Interviewer: What is the target?

Designer: An Hpt domain-containing protein from Arthrobacter pityocampae, possibly just one domain of it. The site is a helical surface mixing hydrophobic side chains with serines and charged groups.

Interviewer: The target sequence is: MPPNADPDLPLLDLTVLGDLERQLGEPGPARAFVRDYIAAFGDRYLRLERSITDQDPAAALEAVLSLRSSSIMVGAERLAALASALGTAVSSASPGSARRALPELERCGLATIGKLETLYLDPV

The starting binder, a 73-residue minibinder, is: DKKFIKELNSPKAKKKVKEIFGKKSDKYIKKLTKAFKKSKTEKEYLKEVLKIGKEAKKFMKLLDVADKIAPYQ

Predicted starting complex, target first:
Amino acid sequence: MPPNADPDLPLLDLTVLGDLERQLGEPGPARAFVRDYIAAFGDRYLRLERSITDQDPAAALEAVLSLRSSSIMVGAERLAALASALGTAVSSASPGSARRALPELERCGLATIGKLETLYLDPV
Amino acid sequence: DKKFIKELNSPKAKKKVKEIFGKKSDKYIKKLTKAFKKSKTEKEYLKEVLKIGKEAKKFMKLLDVADKIAPYQ
């Protein structure tokens, strides 16, 4: 069975951003961080995809660890778990597994961005 | 611990931090070092890094540098 995100992991845990707002003393900087996260996702995913396609595991690990750490900090728990699994595949020299994980990681990332926009940045 | 502090003060890390902060790079190297020393977990460290990023208004680039030199990967 190919590795998948645990369906019990939330796509987005907003309490993480609430805690970040408290740690930063106000909501503005946390919102700015989220906007930067959304804006950077496409380029981060493309770097990851290219590094796997080019069979460059050092570049792939760098790209996926950047995605993982930023996902942790916005509360994107499912995406962070997918990035961790992909990082393990890259570190284990399992390029087929890493490449097969990319479509789900992309779908999860786009869904995470949508939730951040509709639930955190511009709730109705 | 000692390895991370040496890596953070290496020419490679200083170059990356200087690209972000310019002439203030030594200040932020010291802040990153303090953040690492006071943190017991990766999440605690990353929260401290984001506090530094708030001050500098450079969250994503700082997080990228801090993550690449942290011993948590």
């Amino acid at each position: 069975m190919p590795p998948n995100a645990d369906p019990d992991l939330p796509l987005l845990d907003l309490t993480v951003l609430g805690d970040l707002e408290r740690q930063l003393g106000e909501p503005g900087p946390a919102r700015a961080f989220v906007r930067d996260y959304i804006a950077a996702f496409g380029d981060r995913y493309l770097r990851l995809e290219r590094s796997i396609t080019d069979q460059d595991p050092a570049a792939a690990l760098e790209a996926v660890l950047s995605l993982r750490s930023s996902s942790i900090m916005v509360g994107a728990e499912r995406l962070a778990a997918l990035a961790s699994a992909l990082g393990t595949a890259v570190s284990s020299a399992s390029p087929g597994s890493a490449r097969r994980a990319l479509p789900e990681l992309e779908r999860c990332g786009l869904a995470t961005i949508g939730k951040l926009e509709t639930l955190y940045l511009d709730p109705v | 611990d000692k390895k991370f502090i040496k890596e953070l003060n290496s020419p490679k890390a200083k170059k990356k931090v200087k690209e972000i902060f310019g002439k203030k790079s030594d200040k932020y190297i010291k802040k990153l070092t303090k953040a690492f020393k006071k943190s017991k977990t990766e999440k605690e460290y990353l929260k401290e890094v984001l506090k530094i990023g708030k001050e500098a208004k450079k969250f994503m680039k700082l997080l990228d540098v801090a993550d690449k030199i942290a011993p948590y990967q």

Designer: Every mutation is on the binder. All structures and binding changes here are computed, not measured in a lab.

Interviewer: The starting design has no reliable placement on the target, so P71, in binder helix 5, has no known partner. Will the target be bound less tightly after P71L?

Designer: No, about equally tightly, by prediction. The placement remains uncertain, and the starting design stays the current lead.

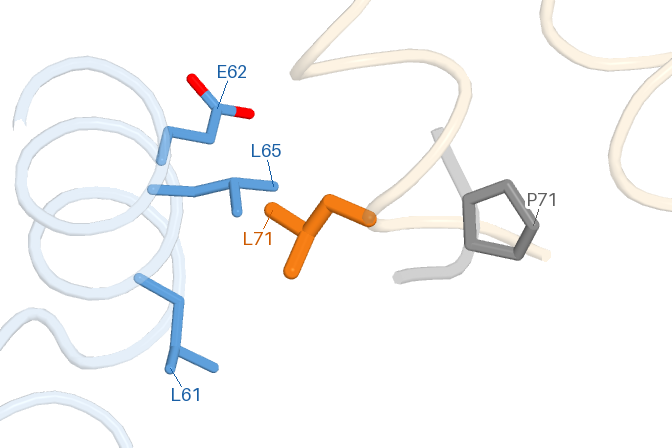
P71L near target L61, E62 and L65, with the old binder overlaid on the new pose; old side chains are gray, new ones orange and target residues blue. Throughout, dashed lines are the polar contacts of just the one model drawn; only those that persist from model to model count as bonds in the text.

Interviewer: F59 and M60, also in helix 5, likewise lack defined contacts. Will F59M+M60L let the binder engage the target more strongly?

Designer: Yes, far more strongly in the prediction, making this the current lead. M59 rests against target L24, P29 and F33, and L60 against target F33, D36 and R44. The pair probably fits the hydrophobic patch around F33 better, though the credit can't be divided.

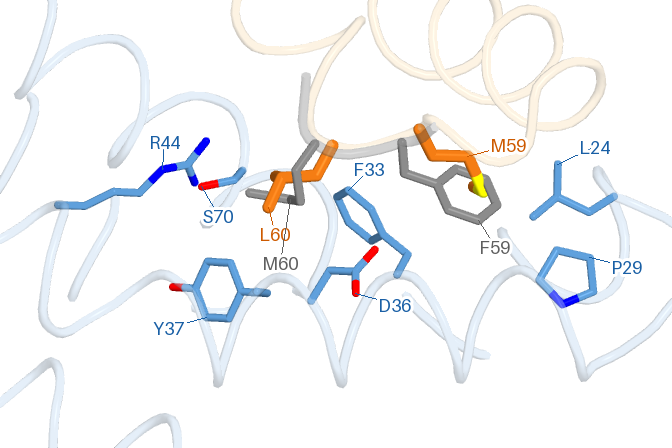
F59M+M60L with target L24, P29, F33, D36 and R44.

Interviewer: In helix 4, L50 contacts target L20, F33 and M73, and K51 hydrogen-bonds to target Q23. In helix 5, D64 forms a salt bridge with target R44. What would you expect from L50F+K51R+D64K?

Designer: Expect much weaker binding, with no dependable placement. Lysine facing an arginine may be repelled, and phenylalanine may crowd the patch.

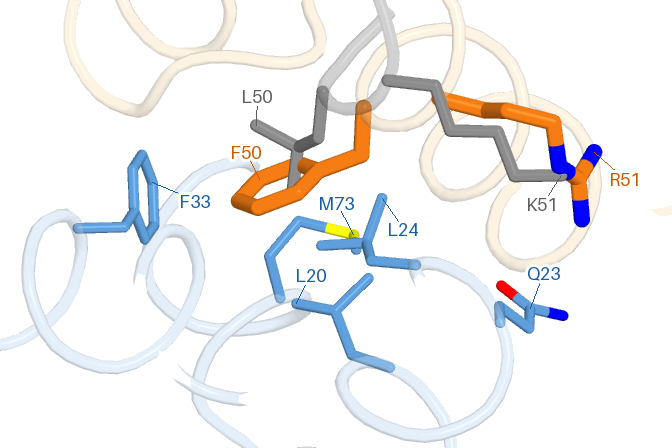
L50F and K51R with target L20, Q23, L24, F33 and M73.

Interviewer: Binder K12 and E42 form salt bridges with target E62 and R68 respectively, and L60 touches target F33, D36 and R44. Does K12Q+E42R+L60I retain, exceed or fall short of the current lead's binding?

Designer: It falls far short in the prediction, and the pose becomes uncertain. Both bridges lose their complementary charge, and isoleucine branches close to the backbone, so any of these could be responsible.

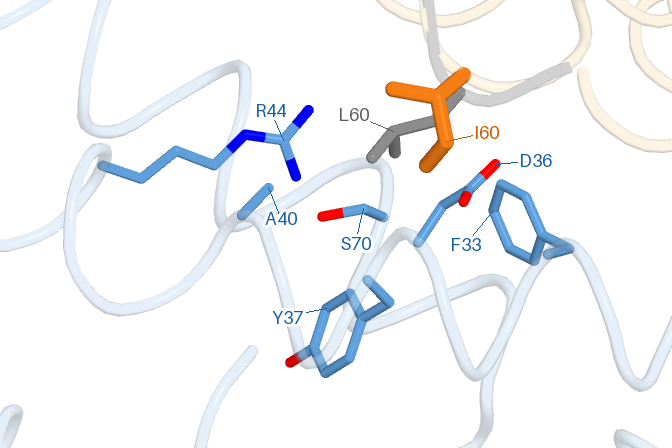
L60I with target F33, D36 and R44.

Interviewer: L50 and L60 both touch target F33, while helix 5's D67 hydrogen-bonds to target S69. I'm deciding whether to order L50E+L60H+D67E. Does it bind better or worse?

Designer: Far worse; predicted binding drops and no clear pose emerges. Burying glutamate among hydrophobic side chains is a plausible cause, though it isn't tested alone.

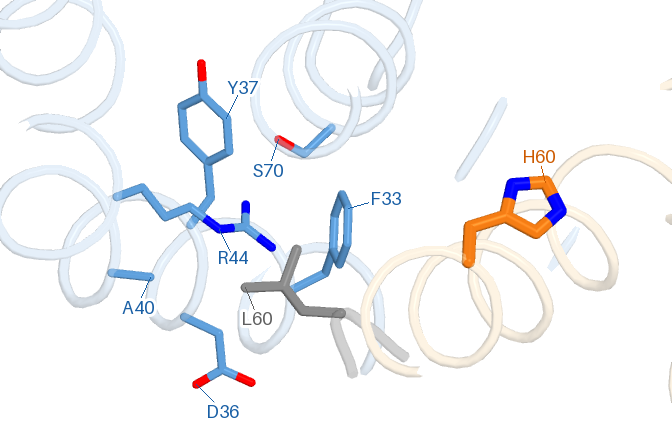
L60H near target F33, D36 and R44, with the variant overlaid on the earlier pose.

Interviewer: M59 lies against target L24, P29 and F33. Will the target be bound less tightly after M59A?

Designer: Yes, far less tightly, by prediction. Alanine reaches only F33. Helix 4 gains contacts with target I72 and E77 but loses polar links to target D19 and Q23. Methionine's long side chain probably fills the patch and holds the binder in register.

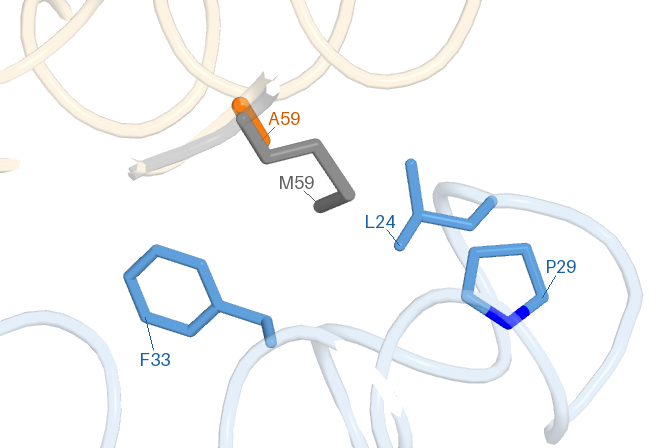
M59A with target L24, P29 and F33.

Interviewer: In helix 4, K43 grazes target V16, I72 and M73, and L46 contacts target S69 and M73. K47 touches M73 and pairs with target D19. Will K43I+L46N+K47R let the binder engage more strongly?

Designer: No, much less strongly in the prediction, with no settled placement. Polar asparagine may be a poor partner for M73, but this variant can't separate the mutations.

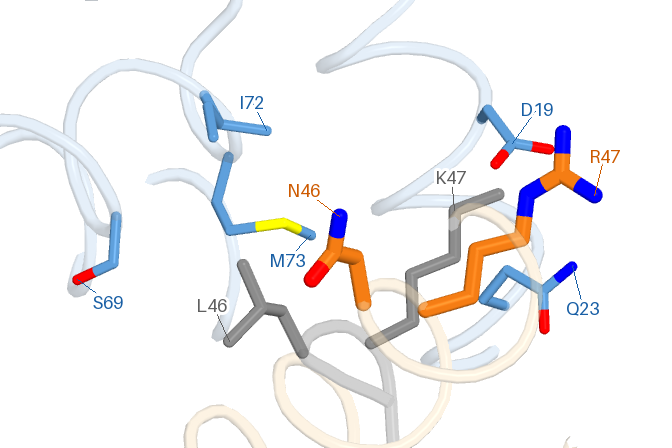
L46N and K47R near target D19, Q23, S69, I72 and M73, with the variant overlaid on the earlier pose.

Interviewer: What would you expect from K47R alone, replacing that lysine between target D19 and M73?

Designer: Expect stronger binding, probably; it becomes the current lead. Arginine gives up the D19 salt bridge and lies against target Q23 and M73. Its longer, flat-ended side chain may cover this surface better. That points to K43I or L46N behind the previous loss.

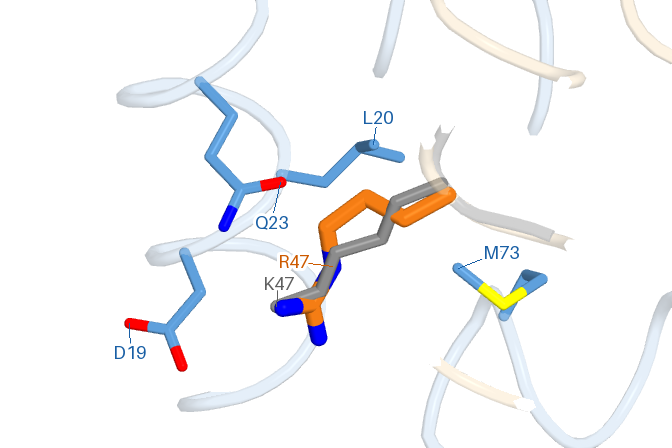
K47R with target D19, L20, Q23 and M73.

Interviewer: D64 now has a salt bridge to target R44 and a hydrogen bond to target S66. Does D64N retain, exceed or fall short of the current lead's binding?

Designer: It falls far short in the prediction. Asparagine keeps the hydrogen bond but loses the bridge. Binder L60 also leaves R44, and binder K12 parts from target E62. Since the shape hardly changes, the negative charge seems to matter.

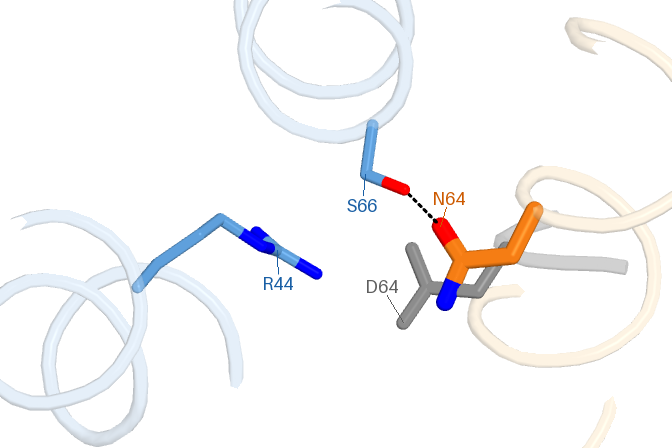
D64N with target R44 and S66.

Interviewer: K43 still only brushes target V16, I72 and M73, L60 meets target F33, D36 and R44, and helix 5's A66 has no lasting contact. If I order K43I+L60R+A66V, does it bind better or worse?

Designer: Better; predicted binding improves, and this becomes the current lead. I43 settles against I72, R60 forms a salt bridge with D36 despite the nearby positive R44, and V66 makes no consistent contact. Binder R47 gains target D19 and L20, and binder E48 hydrogen-bonds to target Q23. Added hydrophobic contact and the new charge pair may both help. With I43 accepted here, L46N becomes the main suspect in its earlier variant.

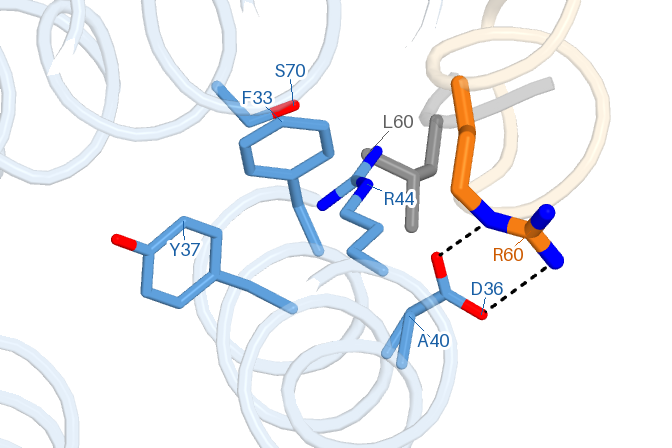
L60R with target F33, D36 and R44.

Interviewer: L50 sits against target L20, F33 and M73, loop residue K54 skims target P29, and D64 hydrogen-bonds to target S66. Will the target be bound less tightly after L50F+K54R+D64E?

Designer: Yes, far less tightly, by prediction. F50 additionally reaches target L24 and P29, and R54 pairs with target E26. But E64 has no stable partner, and binder R47 loses target L20, Q23 and M73. The ring may push helix 4 aside, or glutamate may be too long for S66.

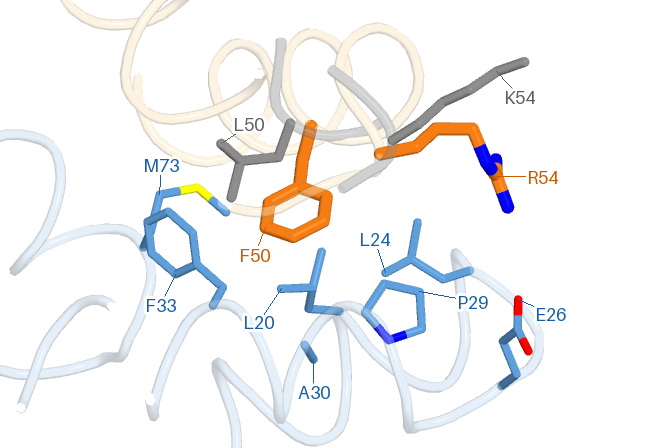
L50F and K54R with target L20, L24, E26, P29, F33 and M73.

Interviewer: K12 in helix 2 and I29 in helix 3 have no lasting target contacts in the current lead. Will K12E+I29T let the binder engage more strongly?

Designer: No, about as strongly in the prediction, so neither is kept. The new residues stay off the interface too, which probably explains why even a charge reversal is tolerated.

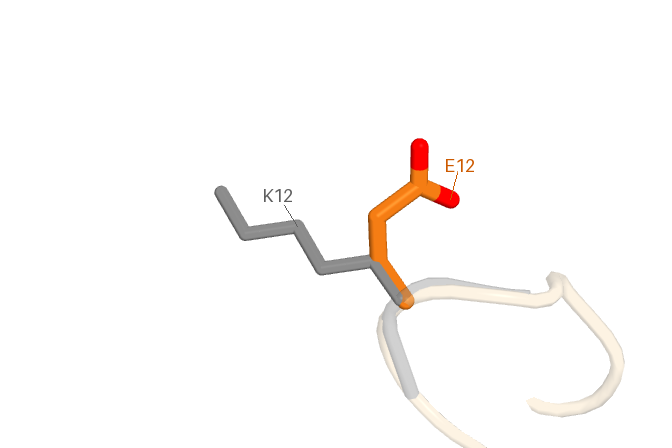
K12E, with no target residue close enough to show.

Interviewer: P71 now lightly touches target L65. What would you expect from P71L in this background?

Designer: Expect stronger binding, probably; this is now the current lead. L71 nestles against target L61 and L65, while binder Y72 leaves L65 and binder A56 gains target D36. Leucine suits these hydrophobic neighbours and favors a helix more than proline does. Its earlier lack of effect may reflect a binder that wasn't yet seated.

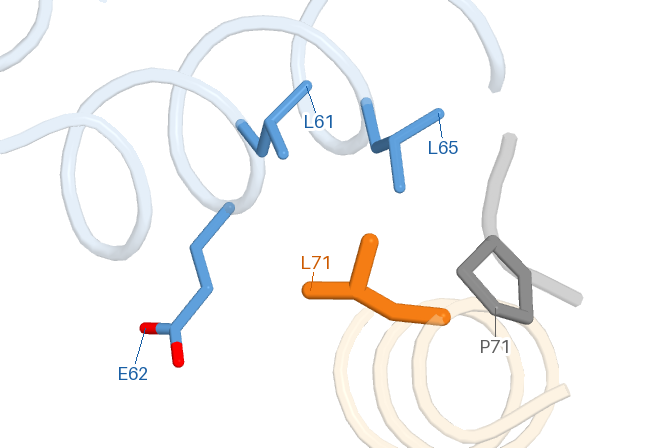
P71L with target L61, E62 and L65.

Interviewer: L50 contacts target L20, F33 and M73, K51 leans on target L24, and R60 pairs with target D36 beside target R44. Does L50M+K51S+R60Q retain, exceed or fall short of the current lead's binding?

Designer: It retains it in the prediction, and isn't adopted. M50 keeps leucine's partners, while S51 only grazes target Q23 and L24. Q60 touches F33 and hydrogen-bonds to target R44 and S66, perhaps offsetting the lost salt bridge.

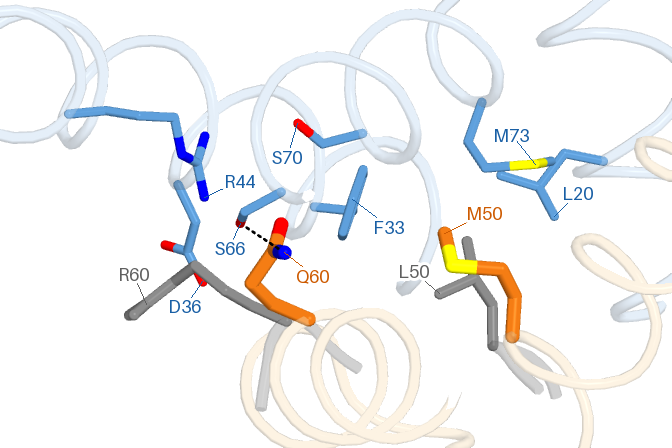
L50M and R60Q with target L20, F33, D36, R44, S66 and M73.

Interviewer: Suppose I order just L50M+R60Q, changing those same contacts but keeping K51. Better or worse?

Designer: Neither; predicted binding is about the same, so the current lead stands. Q60 again meets target F33 and S66, and binder K57 now pairs with target D36. Lysine or serine at binder position 51 seems to matter little.

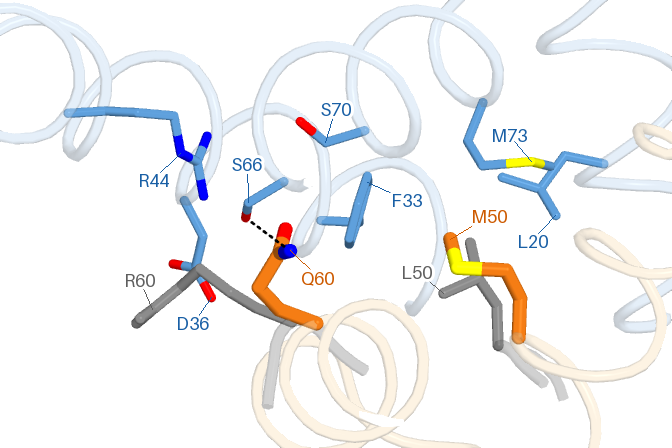
L50M and R60Q with target L20, F33, D36, R44, S66 and M73.

Interviewer: K57, in helix 5, makes only glancing contact with target D36. Will the target be bound less tightly after K57Y?

Designer: Yes, far less tightly, by prediction. Tyrosine finds no steady partner, and binder A56 loses D36. Positive charge near that aspartate may help, but the contacts don't explain so large a drop.

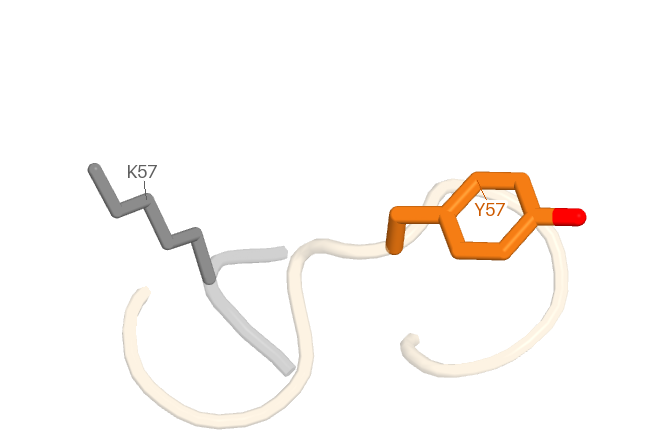
K57Y, with the old binder overlaid on the new pose and no target residue close enough to show.

Interviewer: E48 hydrogen-bonds to target Q23, and helix 5's A56 sits against target A32 and D36. Will E48F+A56L let the binder engage more strongly?

Designer: No, less strongly in the prediction. F48 touches Q23 without the hydrogen bond, L56 loses steady contact, and binder M59 leaves target L24. Leucine may be too large for alanine's spot, though the lost bond could also matter.

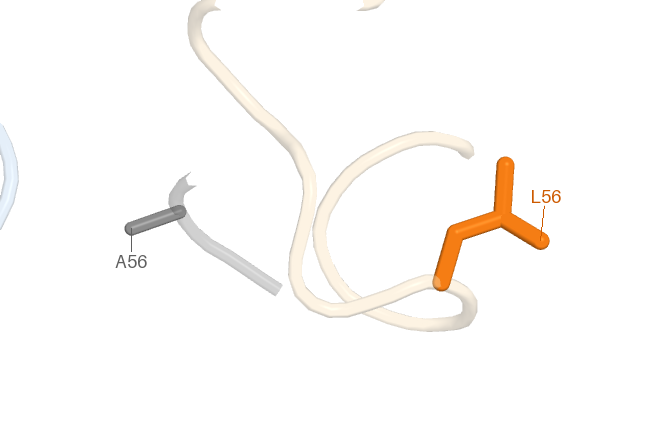
A56L, with the old binder overlaid on the new pose and no target residue close enough to show.

Interviewer: D67 touches target L65 and hydrogen-bonds to target S69. What would you expect from D67E?

Designer: Expect weaker binding, likely. Glutamate keeps L65 but trades the hydrogen bond for a salt bridge with target R68. The shorter aspartate seems to fit better.

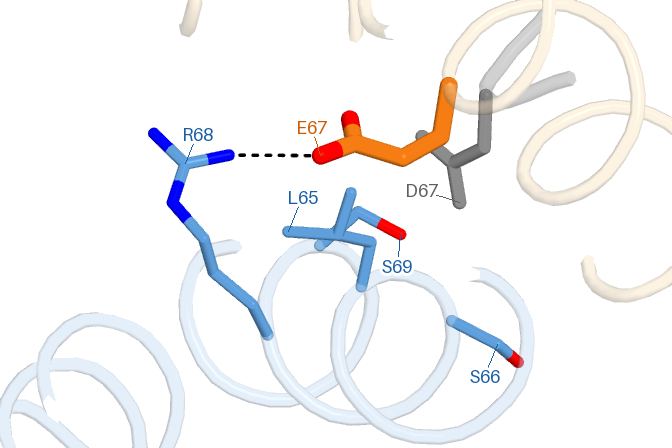
D67E with target L65, S66, R68 and S69.

Interviewer: Which design is best overall?

Designer: The current lead, carrying K43I+K47R+F59M+M60R+A66V+P71L. It has a confident modelled interface and is predicted to bind far better than the start. Its sequence is: DKKFIKELNSPKAKKKVKEIFGKKSDKYIKKLTKAFKKSKTEIEYLREVLKIGKEAKKMRKLLDVVDKIALYQ

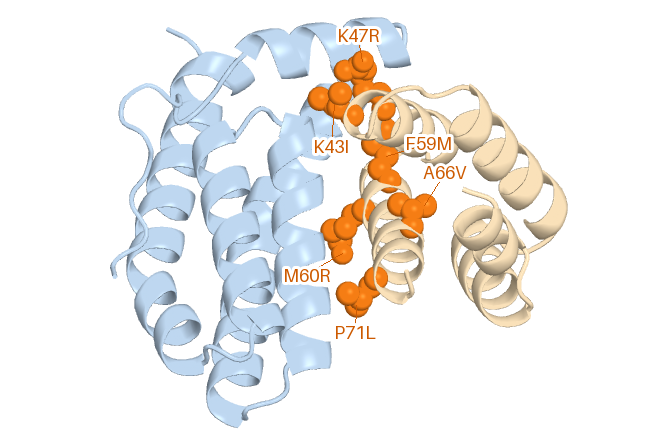
The final complex, with the target pale blue, the binder pale orange and side chains that differ from the start as orange spheres.

Interviewer: So what does this target want from a binder?

Designer: The predictions favor binder helices 4 and 5 covering the hydrophobic surface formed by target L20, L24, F33, I72 and M73. On the binder, that means methionine at 59, leucine or methionine at 50, and nonpolar I43, L46 and L63, with L71 reaching target L61 and L65.

Around that core, they favor arginine at 47 and short acids at 64 and 67, facing target S66 and S69. Binder E42 pairs with target R68, and binder position 60 accepts arginine or, alongside M50, glutamine.

They argue against shrinking binder M59, neutralizing D64, lengthening D67 or replacing K57 with tyrosine. Less certainly, since those mutations come in groups, they discourage a ring or charge at binder position 50, a polar residue at 46 and extra bulk at 56.